The starting design is a nanobody set against a type II toxin-antitoxin system RelE/ParE family toxin from Pseudomonadota, which it meets with all three complementarity-determining regions (CDRs) and part of its framework.

Target sequence: MTYEPNSNNDENRVYELEFNETALKEFETLNATIAEQFLKKLEEVLLNPHIPKNKLHGANAKNLYKIKLRKVGYRLVYEVRDDKLVVLVITVGRRDTVYDNI

Starting nanobody: AVQLQASGGGFVQPGGSLRLSCAASGFTGIILGMGWFRQAPGKEREFVSYIGWASGLTEYEDSVKGRFTISRDNSKNTVYLQMNSLRAEDTATYYCAARIVSYSRGRMEQYWGQGTQVTVSS

Structure prediction before any mutation:
Amino acid sequence: MTYEPNSNNDENRVYELEFNETALKEFETLNATIAEQFLKKLEEVLLNPHIPKNKLHGANAKNLYKIKLRKVGYRLVYEVRDDKLVVLVITVGRRDTVYDNI
Amino acid sequence: AVQLQASGGGFVQPGGSLRLSCAASGFTGIILGMGWFRQAPGKEREFVSYIGWASGLTEYEDSVKGRFTISRDNSKNTVYLQMNSLRAEDTATYYCAARIVSYSRGRMEQYWGQGTQVTVSS
Repeated sequence: MTYEPNSNNDENRVYELEFNETALKEFETLNATIAEQFLKKLEEVLLNPHIPKNKLHGANAKNLYKIKLRKVGYRLVYEVRDDKLVVLVITVGRRDTVYDNI
Repeated sequence: AVQLQASGGGFVQPGGSLRLSCAASGFTGIILGMGWFRQAPGKEREFVSYIGWASGLTEYEDSVKGRFTISRDNSKNTVYLQMNSLRAEDTATYYCAARIVSYSRGRMEQYWGQGTQVTVSS
């Protein structure tokens, strides 16, 4: 579905959501409340995925970003692929293990 | 297979009201949002309204703001469009659309229903 973005013409990019196979399985196992919280944040991310305060840093972290659910200790990592206009979910899980899959 | 079943169209006088419904079925996965488009004969399909599934945030095309209201029932995978103060220019086939990530594909795709006719004429 394509709907019109707001009137900011500099913001003509519309990103689509993908999950890699690992992330899809991890997301499917989340309880419904946690999954819903991530989906609300992903809706915002698809409109503007480059959020500097959430950017991961390091040699292997090119264009990787995180979403945090601080009260429940869950994290989601996504990659922004500007050439294809895709937000790719790499992994999701508890804070203490989520970065093991990167 | 994903199916979007739209209903609620019909014939109505100017100033009247109709309520459209659209239910999504035939998948396991995540609905990201649902919305409505319309197409009059000889015209391009145009956006009408959209609702984010988790957020509930709504968007409307300018010509329907204040007259149309989109809503959803997450438990029934159903979107609604309440159409008030209808005008002749609202005459069109109304198509339900959904953005869905299926667990089998892992990619967001947009799906379309078959449409329901709305005719506003005296």

Residues are numbered sequentially along each chain, not by an antibody scheme. Every structure and every effect on binding described here is computed, and none is measured.

In CDR1, Ile30 rests against the target's helical residues Phe27 and Leu39, and Leu32 against its Leu17. CDR2 hydrogen-bonds to target Glu43 through Ala54 and Ser55, while the binder's Phe47 and Tyr50 meet Tyr3 in the target's N-terminal loop. CDR3 follows a target strand, pairing the backbones of Gly106 and Met108 with those of target Phe19 and Leu17.

## Trial 1: Q110R

Gln110 in CDR3 hydrogen-bonds to the backbone of target Met1. Replacing it with arginine leaves predicted binding essentially unchanged, and the starting design remains the baseline. The variant cannot be placed reliably, so the arginine's contacts are unknown.

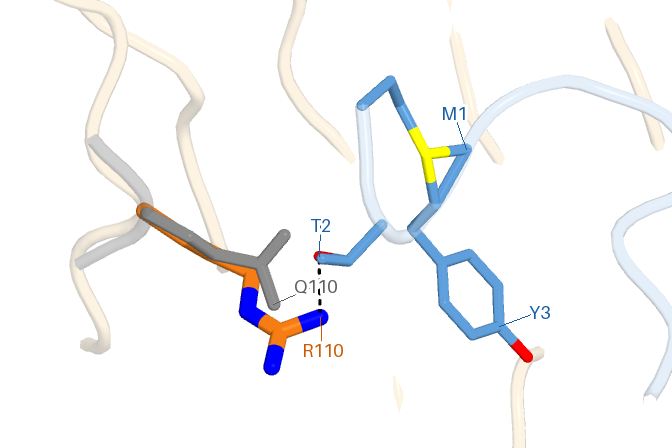
Q110R beside target Met1, Thr2 and Tyr3, with the old side chain gray, the new one orange and target residues blue. In every panel, a dashed line is a polar contact in that particular model; the discussion ignores those that don't recur across predictions.

## Trial 2: Y103N

Tyr103 in CDR3 lies against Leu24 and Glu28 on a target helix. Asparagine here is predicted to diminish binding. No dependable pose results, but a small amide probably cannot cover the surface that the ring did.

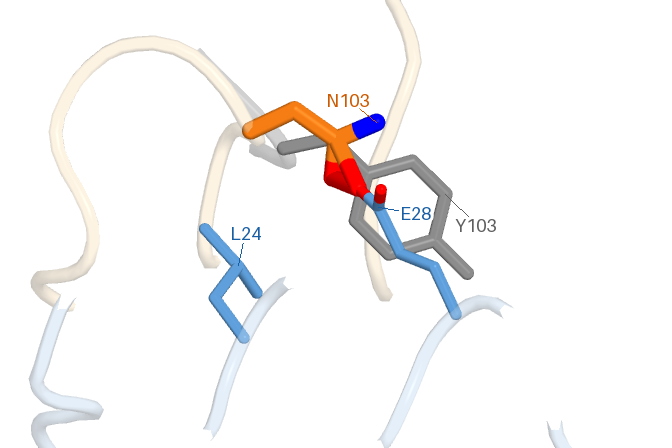
Y103N with target Leu24 and Glu28.

## Trial 3: Y50R/R99S/R107L

These mutations replace Tyr50 in CDR2, which leans on target Tyr3, and the CDR3 residues Arg99 and Arg107, which respectively graze Tyr3 and lie against target Glu18. Together they are predicted to diminish binding. The pose is uncertain, and their effects cannot be separated.

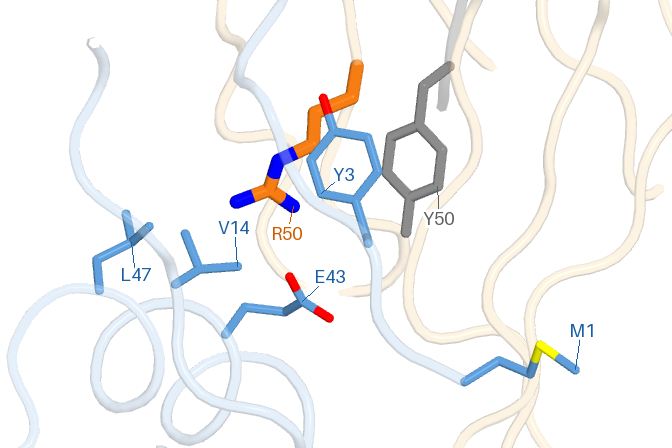
Y50R among target residues including Tyr3, Val14 and Glu43.

## Trial 4: R99K

The binder's Arg99, in marginal contact with target Tyr3, becomes lysine. This is predicted to boost binding, and the variant becomes the baseline. Lysine also only grazes Tyr3, but the binder's Ile30 gains contact with target Phe19. A slimmer cation may let the loops settle more closely, although the local contacts do not explain the gain.

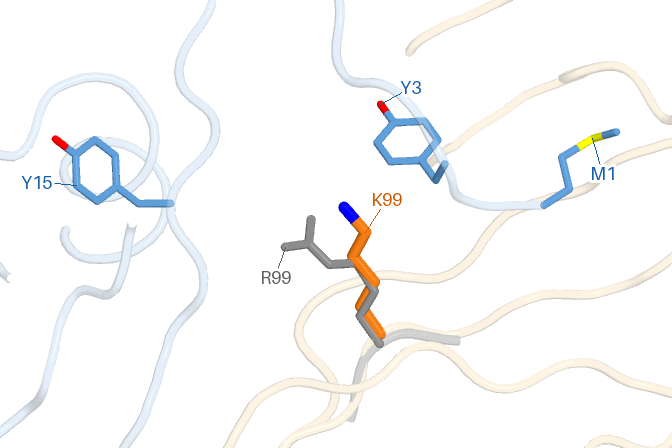
R99K near target Met1, Tyr3 and Tyr15.

## Trial 5: A54D

Ala54 in CDR2 sits against Leu39 and Lys40 on a target helix. With aspartate there, binding is predicted to diminish sharply. The new contacts are unresolved, but a carboxylate would plausibly be ill suited to a site beside nonpolar Leu39 and acidic Glu43 of the target.

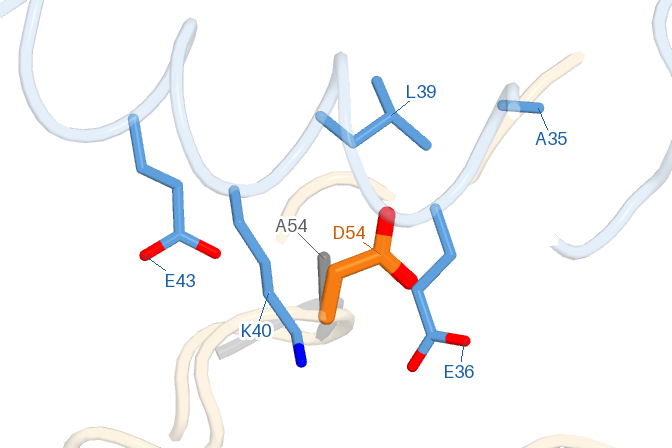
A54D laid onto the earlier design's pose, near target Leu39, Lys40 and Glu43.

## Trial 6: Y103F/G106E/M108E

All three positions lie in CDR3. Tyr103 contacts target Leu24 and Glu28, Gly106 pairs with the backbone of target Phe19, and Met108 covers target Glu16 and Leu17. The combination is predicted to diminish binding.

The pose shifts, though Phe103 keeps the helix contacts and the backbone pairing survives. The binder's Glu108 and Arg107 form salt bridges with target Arg13 and Glu16, respectively. However, Glu106 comes close to target Glu21, and Glu108 to target Glu16, so repulsion may outweigh the new attractions.

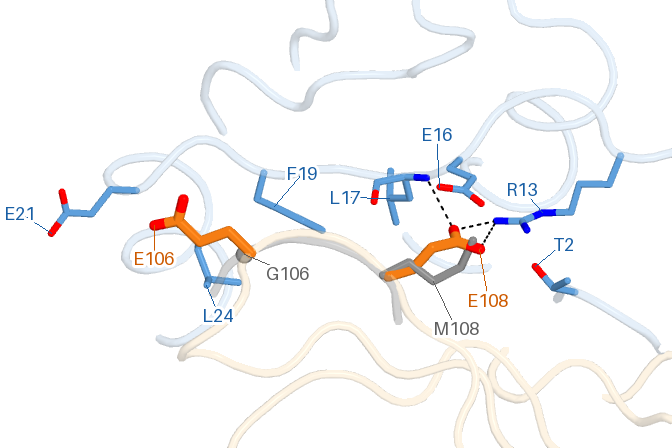
G106E and M108E with target residues including Arg13, Glu16 and Glu21.

## Trial 7: W53N

Trp53 in CDR2 only brushes target Glu43. Its mutation to asparagine is predicted to diminish binding greatly, and leaves no reliable pose. So slight a contact does not explain the loss; the ring may instead support the conformation of CDR2.

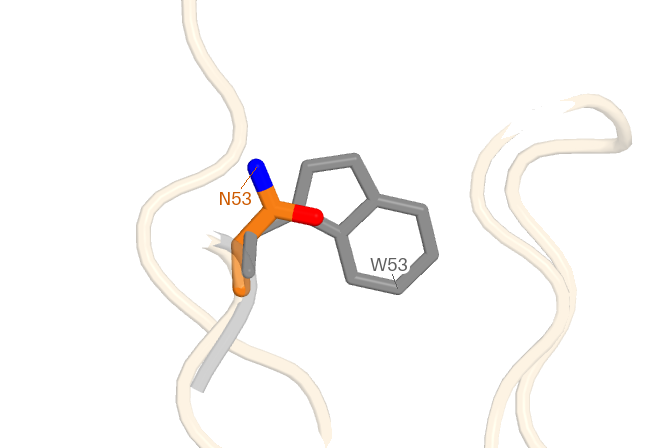
W53N, with no target residue close enough to be drawn.

## Trial 8: A54W/Q110E

The binder's Ala54, against target Leu39 and Lys40, becomes tryptophan, while Gln110, hydrogen-bonded to the target backbone at Met1 and Tyr3, becomes glutamate. The pair is predicted to boost binding and is carried forward.

Trp54 spreads over target Glu36, Leu39, Lys40 and Glu43, its backbone bonding to Glu43, and neighbouring Trp53 gains a backbone hydrogen bond to the same residue. Glu110 rests on target Met1 without the former hydrogen bonds. Broader coverage of the helix is a plausible cause, though neither mutation is tested alone.

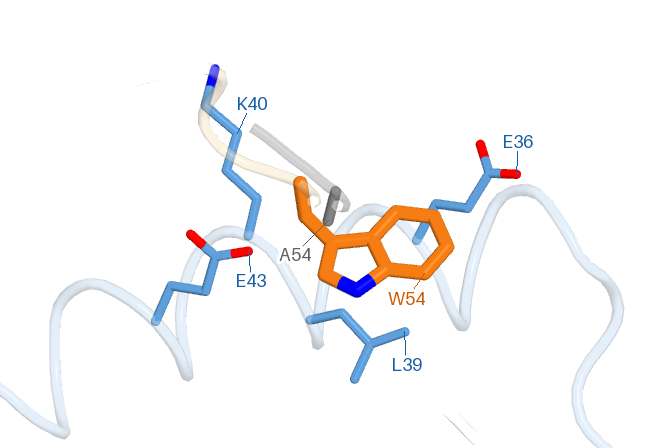
A54W with target Glu36, Leu39, Lys40 and Glu43.

## Trial 9: W54I/E59W/M108N

In the baseline, Trp54 spans the target helix from Glu36 to Glu43, Glu59 in CDR2 skims target Tyr3 and Asn6, and Met108 covers target Glu16 and Leu17. Changing all three is predicted to diminish binding severely. No trustworthy pose emerges, but packing may be lost on both helix and strand.

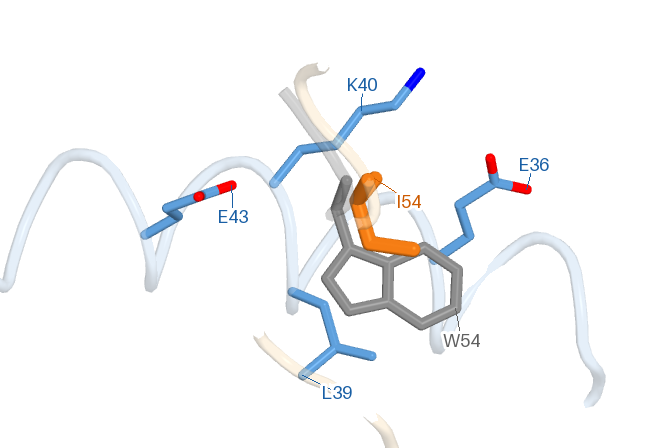
W54I beside target Glu36, Leu39, Lys40 and Glu43.

## Trial 10: Y50F/G52S/E110D

In CDR2, Tyr50 contacts target Tyr3 and Pro5, and Gly52 just reaches target Glu43; in CDR3, Glu110 rests on target Met1. These three modest substitutions are predicted to boost binding, giving a new baseline.

Phe50 has no consistent target contact, Ser52 still only grazes Glu43, and Asp110 lightly touches target Met1 and Thr2. The contacts do not account for the gain, which cannot be assigned to any one mutation.

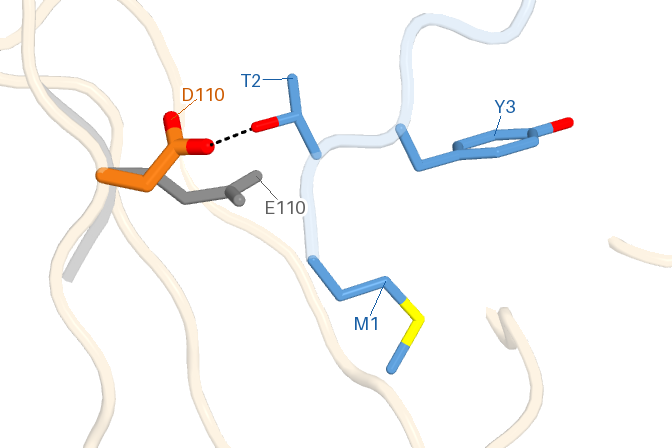
E110D near target Met1, Thr2 and Tyr3.

## Trial 11: Y103F/G106S

The binder's Tyr103, against target Leu24 and Glu28, loses its hydroxyl, and Gly106, paired with target Phe19, acquires a side chain. Binding is predicted to diminish steeply. Both residues keep their contacts, leaving the cause unclear. The hydroxyl, glycine's backbone freedom or both may matter.

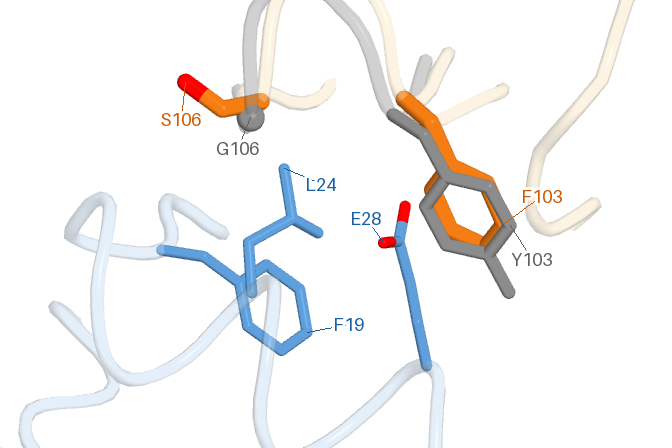
G106S and Y103F with target Phe19, Leu24 and Glu28.

## Trial 12: M108L

Met108 in CDR3 lies across target Glu16 and Leu17. Leucine in its place is predicted to diminish binding greatly. It retains the packing and backbone bond with Leu17 but loses Glu16, suggesting that the longer, unbranched methionine fits this strand better.

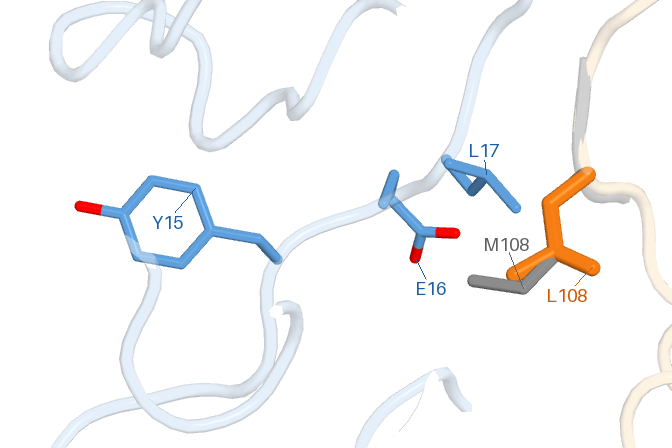
M108L beside target Tyr15, Glu16 and Leu17.

## Trial 13: I30F/S55D/R107Y

One residue changes in each CDR: Ile30, nestled among target Phe19, Phe27 and Leu39; Ser55, hydrogen-bonded to target Glu43; and Arg107, against target Glu18. The set is predicted to diminish binding sharply. Without a credible pose, crowding at position 30 and repulsion between Asp55 and Glu43 remain only possible explanations.

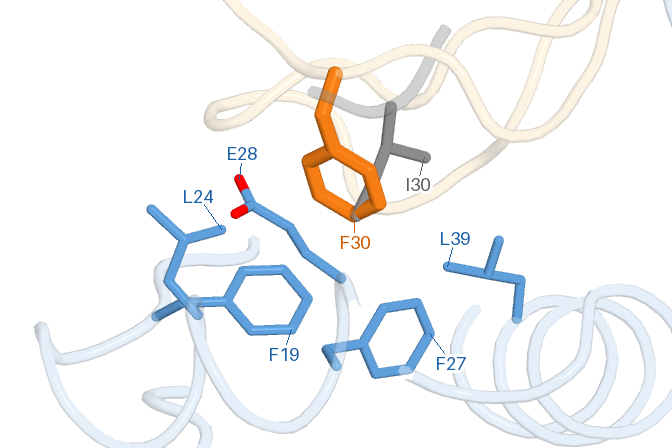
I30F among target residues including Phe19, Phe27 and Leu39.

## Trial 14: I30T/L32P

In CDR1, Ile30 contacts target Phe19, Phe27 and Leu39, and Leu32 contacts target Leu17. Introducing threonine and proline is predicted to diminish binding severely. The placement is uncertain, but threonine offers less nonpolar surface and proline could distort the loop.

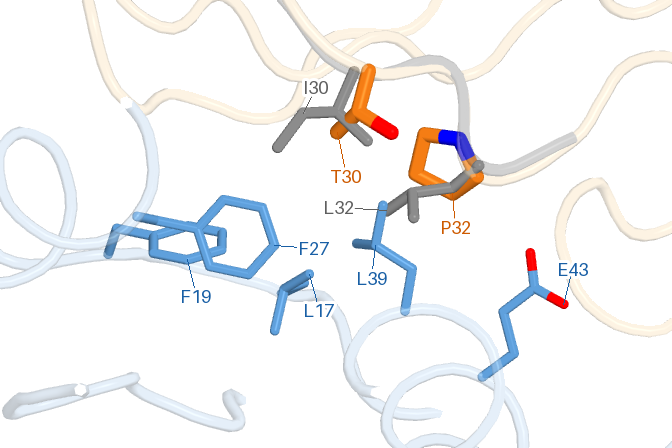
I30T and L32P laid onto the earlier design's pose, near target Leu17, Phe19, Phe27 and Leu39.

## Trial 15: K99L

In the current baseline, Lys99 forms a salt bridge with target Glu4. Mutation to leucine is predicted to diminish binding. Leu99 settles against target Met1 and Thr2, while framework Trp112 loses its contact with Met1. The new packing apparently fails to repay the loss of that contact and the charge pair.

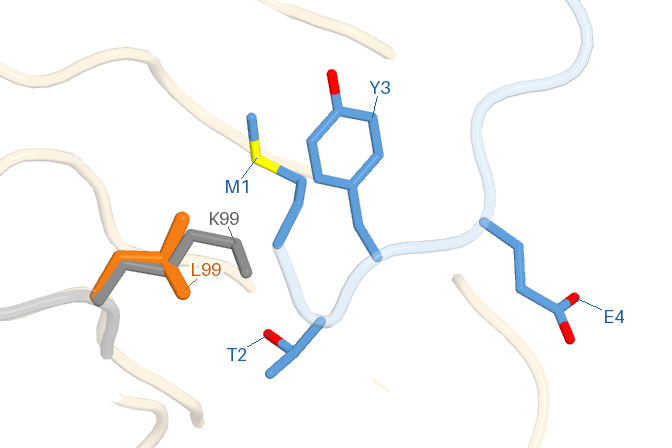
K99L with target Met1, Thr2, Tyr3 and Glu4.

## Trial 16: S52R/W54L/V101F

The binder's Ser52 grazes target Glu43, Trp54 covers the adjoining helix surface, and Val101 in CDR3 meets target Phe19. Together the mutations are predicted to diminish binding greatly, and the complex is poorly defined. Added bulk at 52 or 101, or reduced coverage at 54, could each contribute.

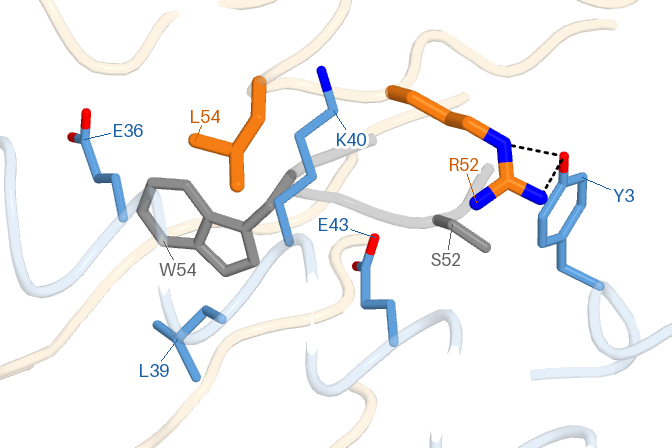
W54L and S52R near target Tyr3, Glu36, Leu39, Lys40 and Glu43.

## Trial 17: D110W

Asp110 in CDR3 makes only glancing contact with target Met1 and Thr2. With tryptophan there, binding is predicted to diminish steeply. No pose is reliable, but the large ring may be hard to accommodate beside the target's N terminus.

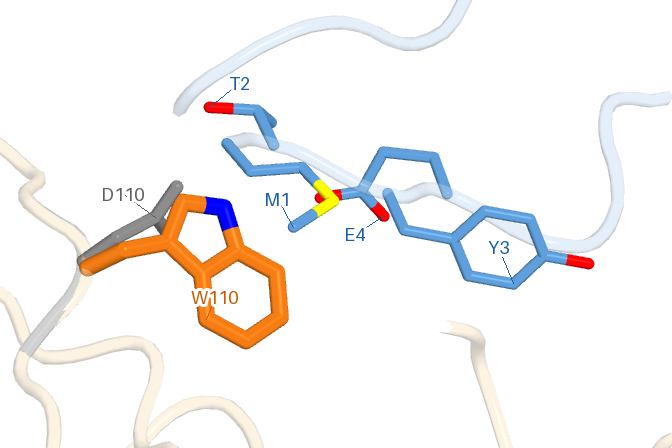
D110W laid onto the earlier design's pose, beside target Met1 through Glu4.

## Trial 18: L32I/Y103D/G106V

The binder's Leu32 touches target Leu17, Tyr103 lies on target Leu24 and Glu28, and Gly106 pairs with target Phe19. Their replacement is predicted to diminish binding sharply. Ile32 and Val106 preserve the earlier contacts, whereas Asp103 loses the ring's packing and brings a negative charge near Glu28. That is a likely contributor, though it is not isolated here.

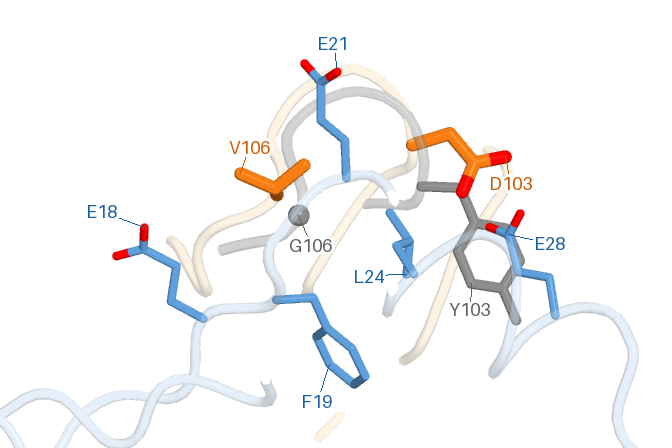
G106V and Y103D with target residues including Phe19, Leu24 and Glu28.

## Trial 19: W54I

Trp54 in CDR2, which covers target Glu36, Leu39, Lys40 and Glu43, now changes alone to isoleucine. This is predicted to diminish binding severely, and no dependable pose remains. Because alanine is accommodated in earlier designs, shape probably matters as well as size: a branched side chain may crowd the loop without offering the ring's flat surface.

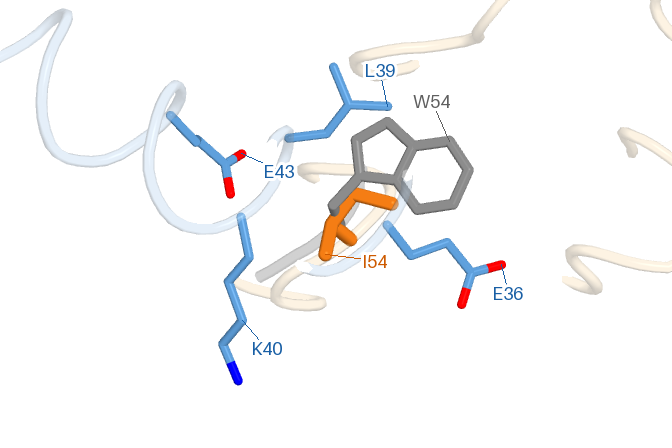
W54I with target Glu36, Leu39, Lys40 and Glu43.

## The resulting design

The best variant is that of trial 10. Its mutations, Y50F/G52S/A54W/R99K/Q110D, are together predicted to boost binding greatly over the start, and its interface is modelled with confidence.

Final nanobody: AVQLQASGGGFVQPGGSLRLSCAASGFTGIILGMGWFRQAPGKEREFVSFISWWSGLTEYEDSVKGRFTISRDNSKNTVYLQMNSLRAEDTATYYCAAKIVSYSRGRMEDYWGQGTQVTVSS

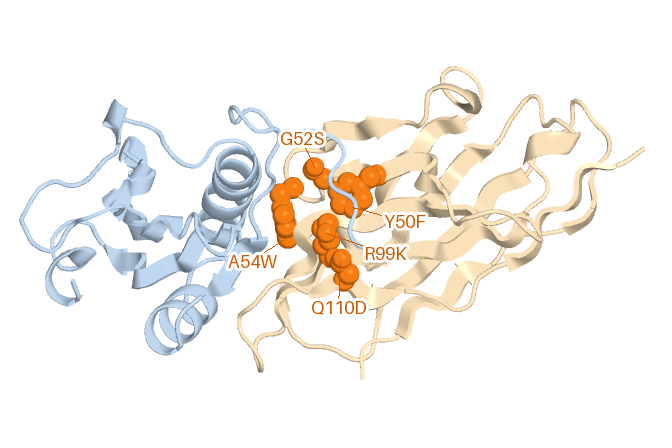
The final complex, with the target pale blue, the binder pale orange and side chains that differ from the start as orange spheres.

The predictions favor a binder that covers the target's nonpolar Leu17, Phe19, Phe27 and Leu39 with aliphatic side chains, here Ile30, Leu32 and Val101, and lays the rings of Trp54 and Tyr103 on its helices. CDR2 holds target Glu43 through backbone hydrogen bonds and the Ser55 hydroxyl, and Trp53 is strongly preferred to asparagine despite little side-chain contact. Along the target strand, the favored CDR3 pairs backbones through Gly106 and a flexible Met108, with Arg107 against target Glu18, although Gly106 and Arg107 are only ever changed in combination. At the target's N-terminal loop, Lys99 pairs with Glu4, framework Phe37 and Phe47 meet Tyr3, and framework Trp112 meets Met1.

The predictions disfavor aspartate or isoleucine at binder position 54, a small polar residue at 103, leucine at 99 or 108, and tryptophan at 110. Less directly, the combined mutations argue against acidic side chains at 55, 103, 106 and 108, where they would face the target's glutamates.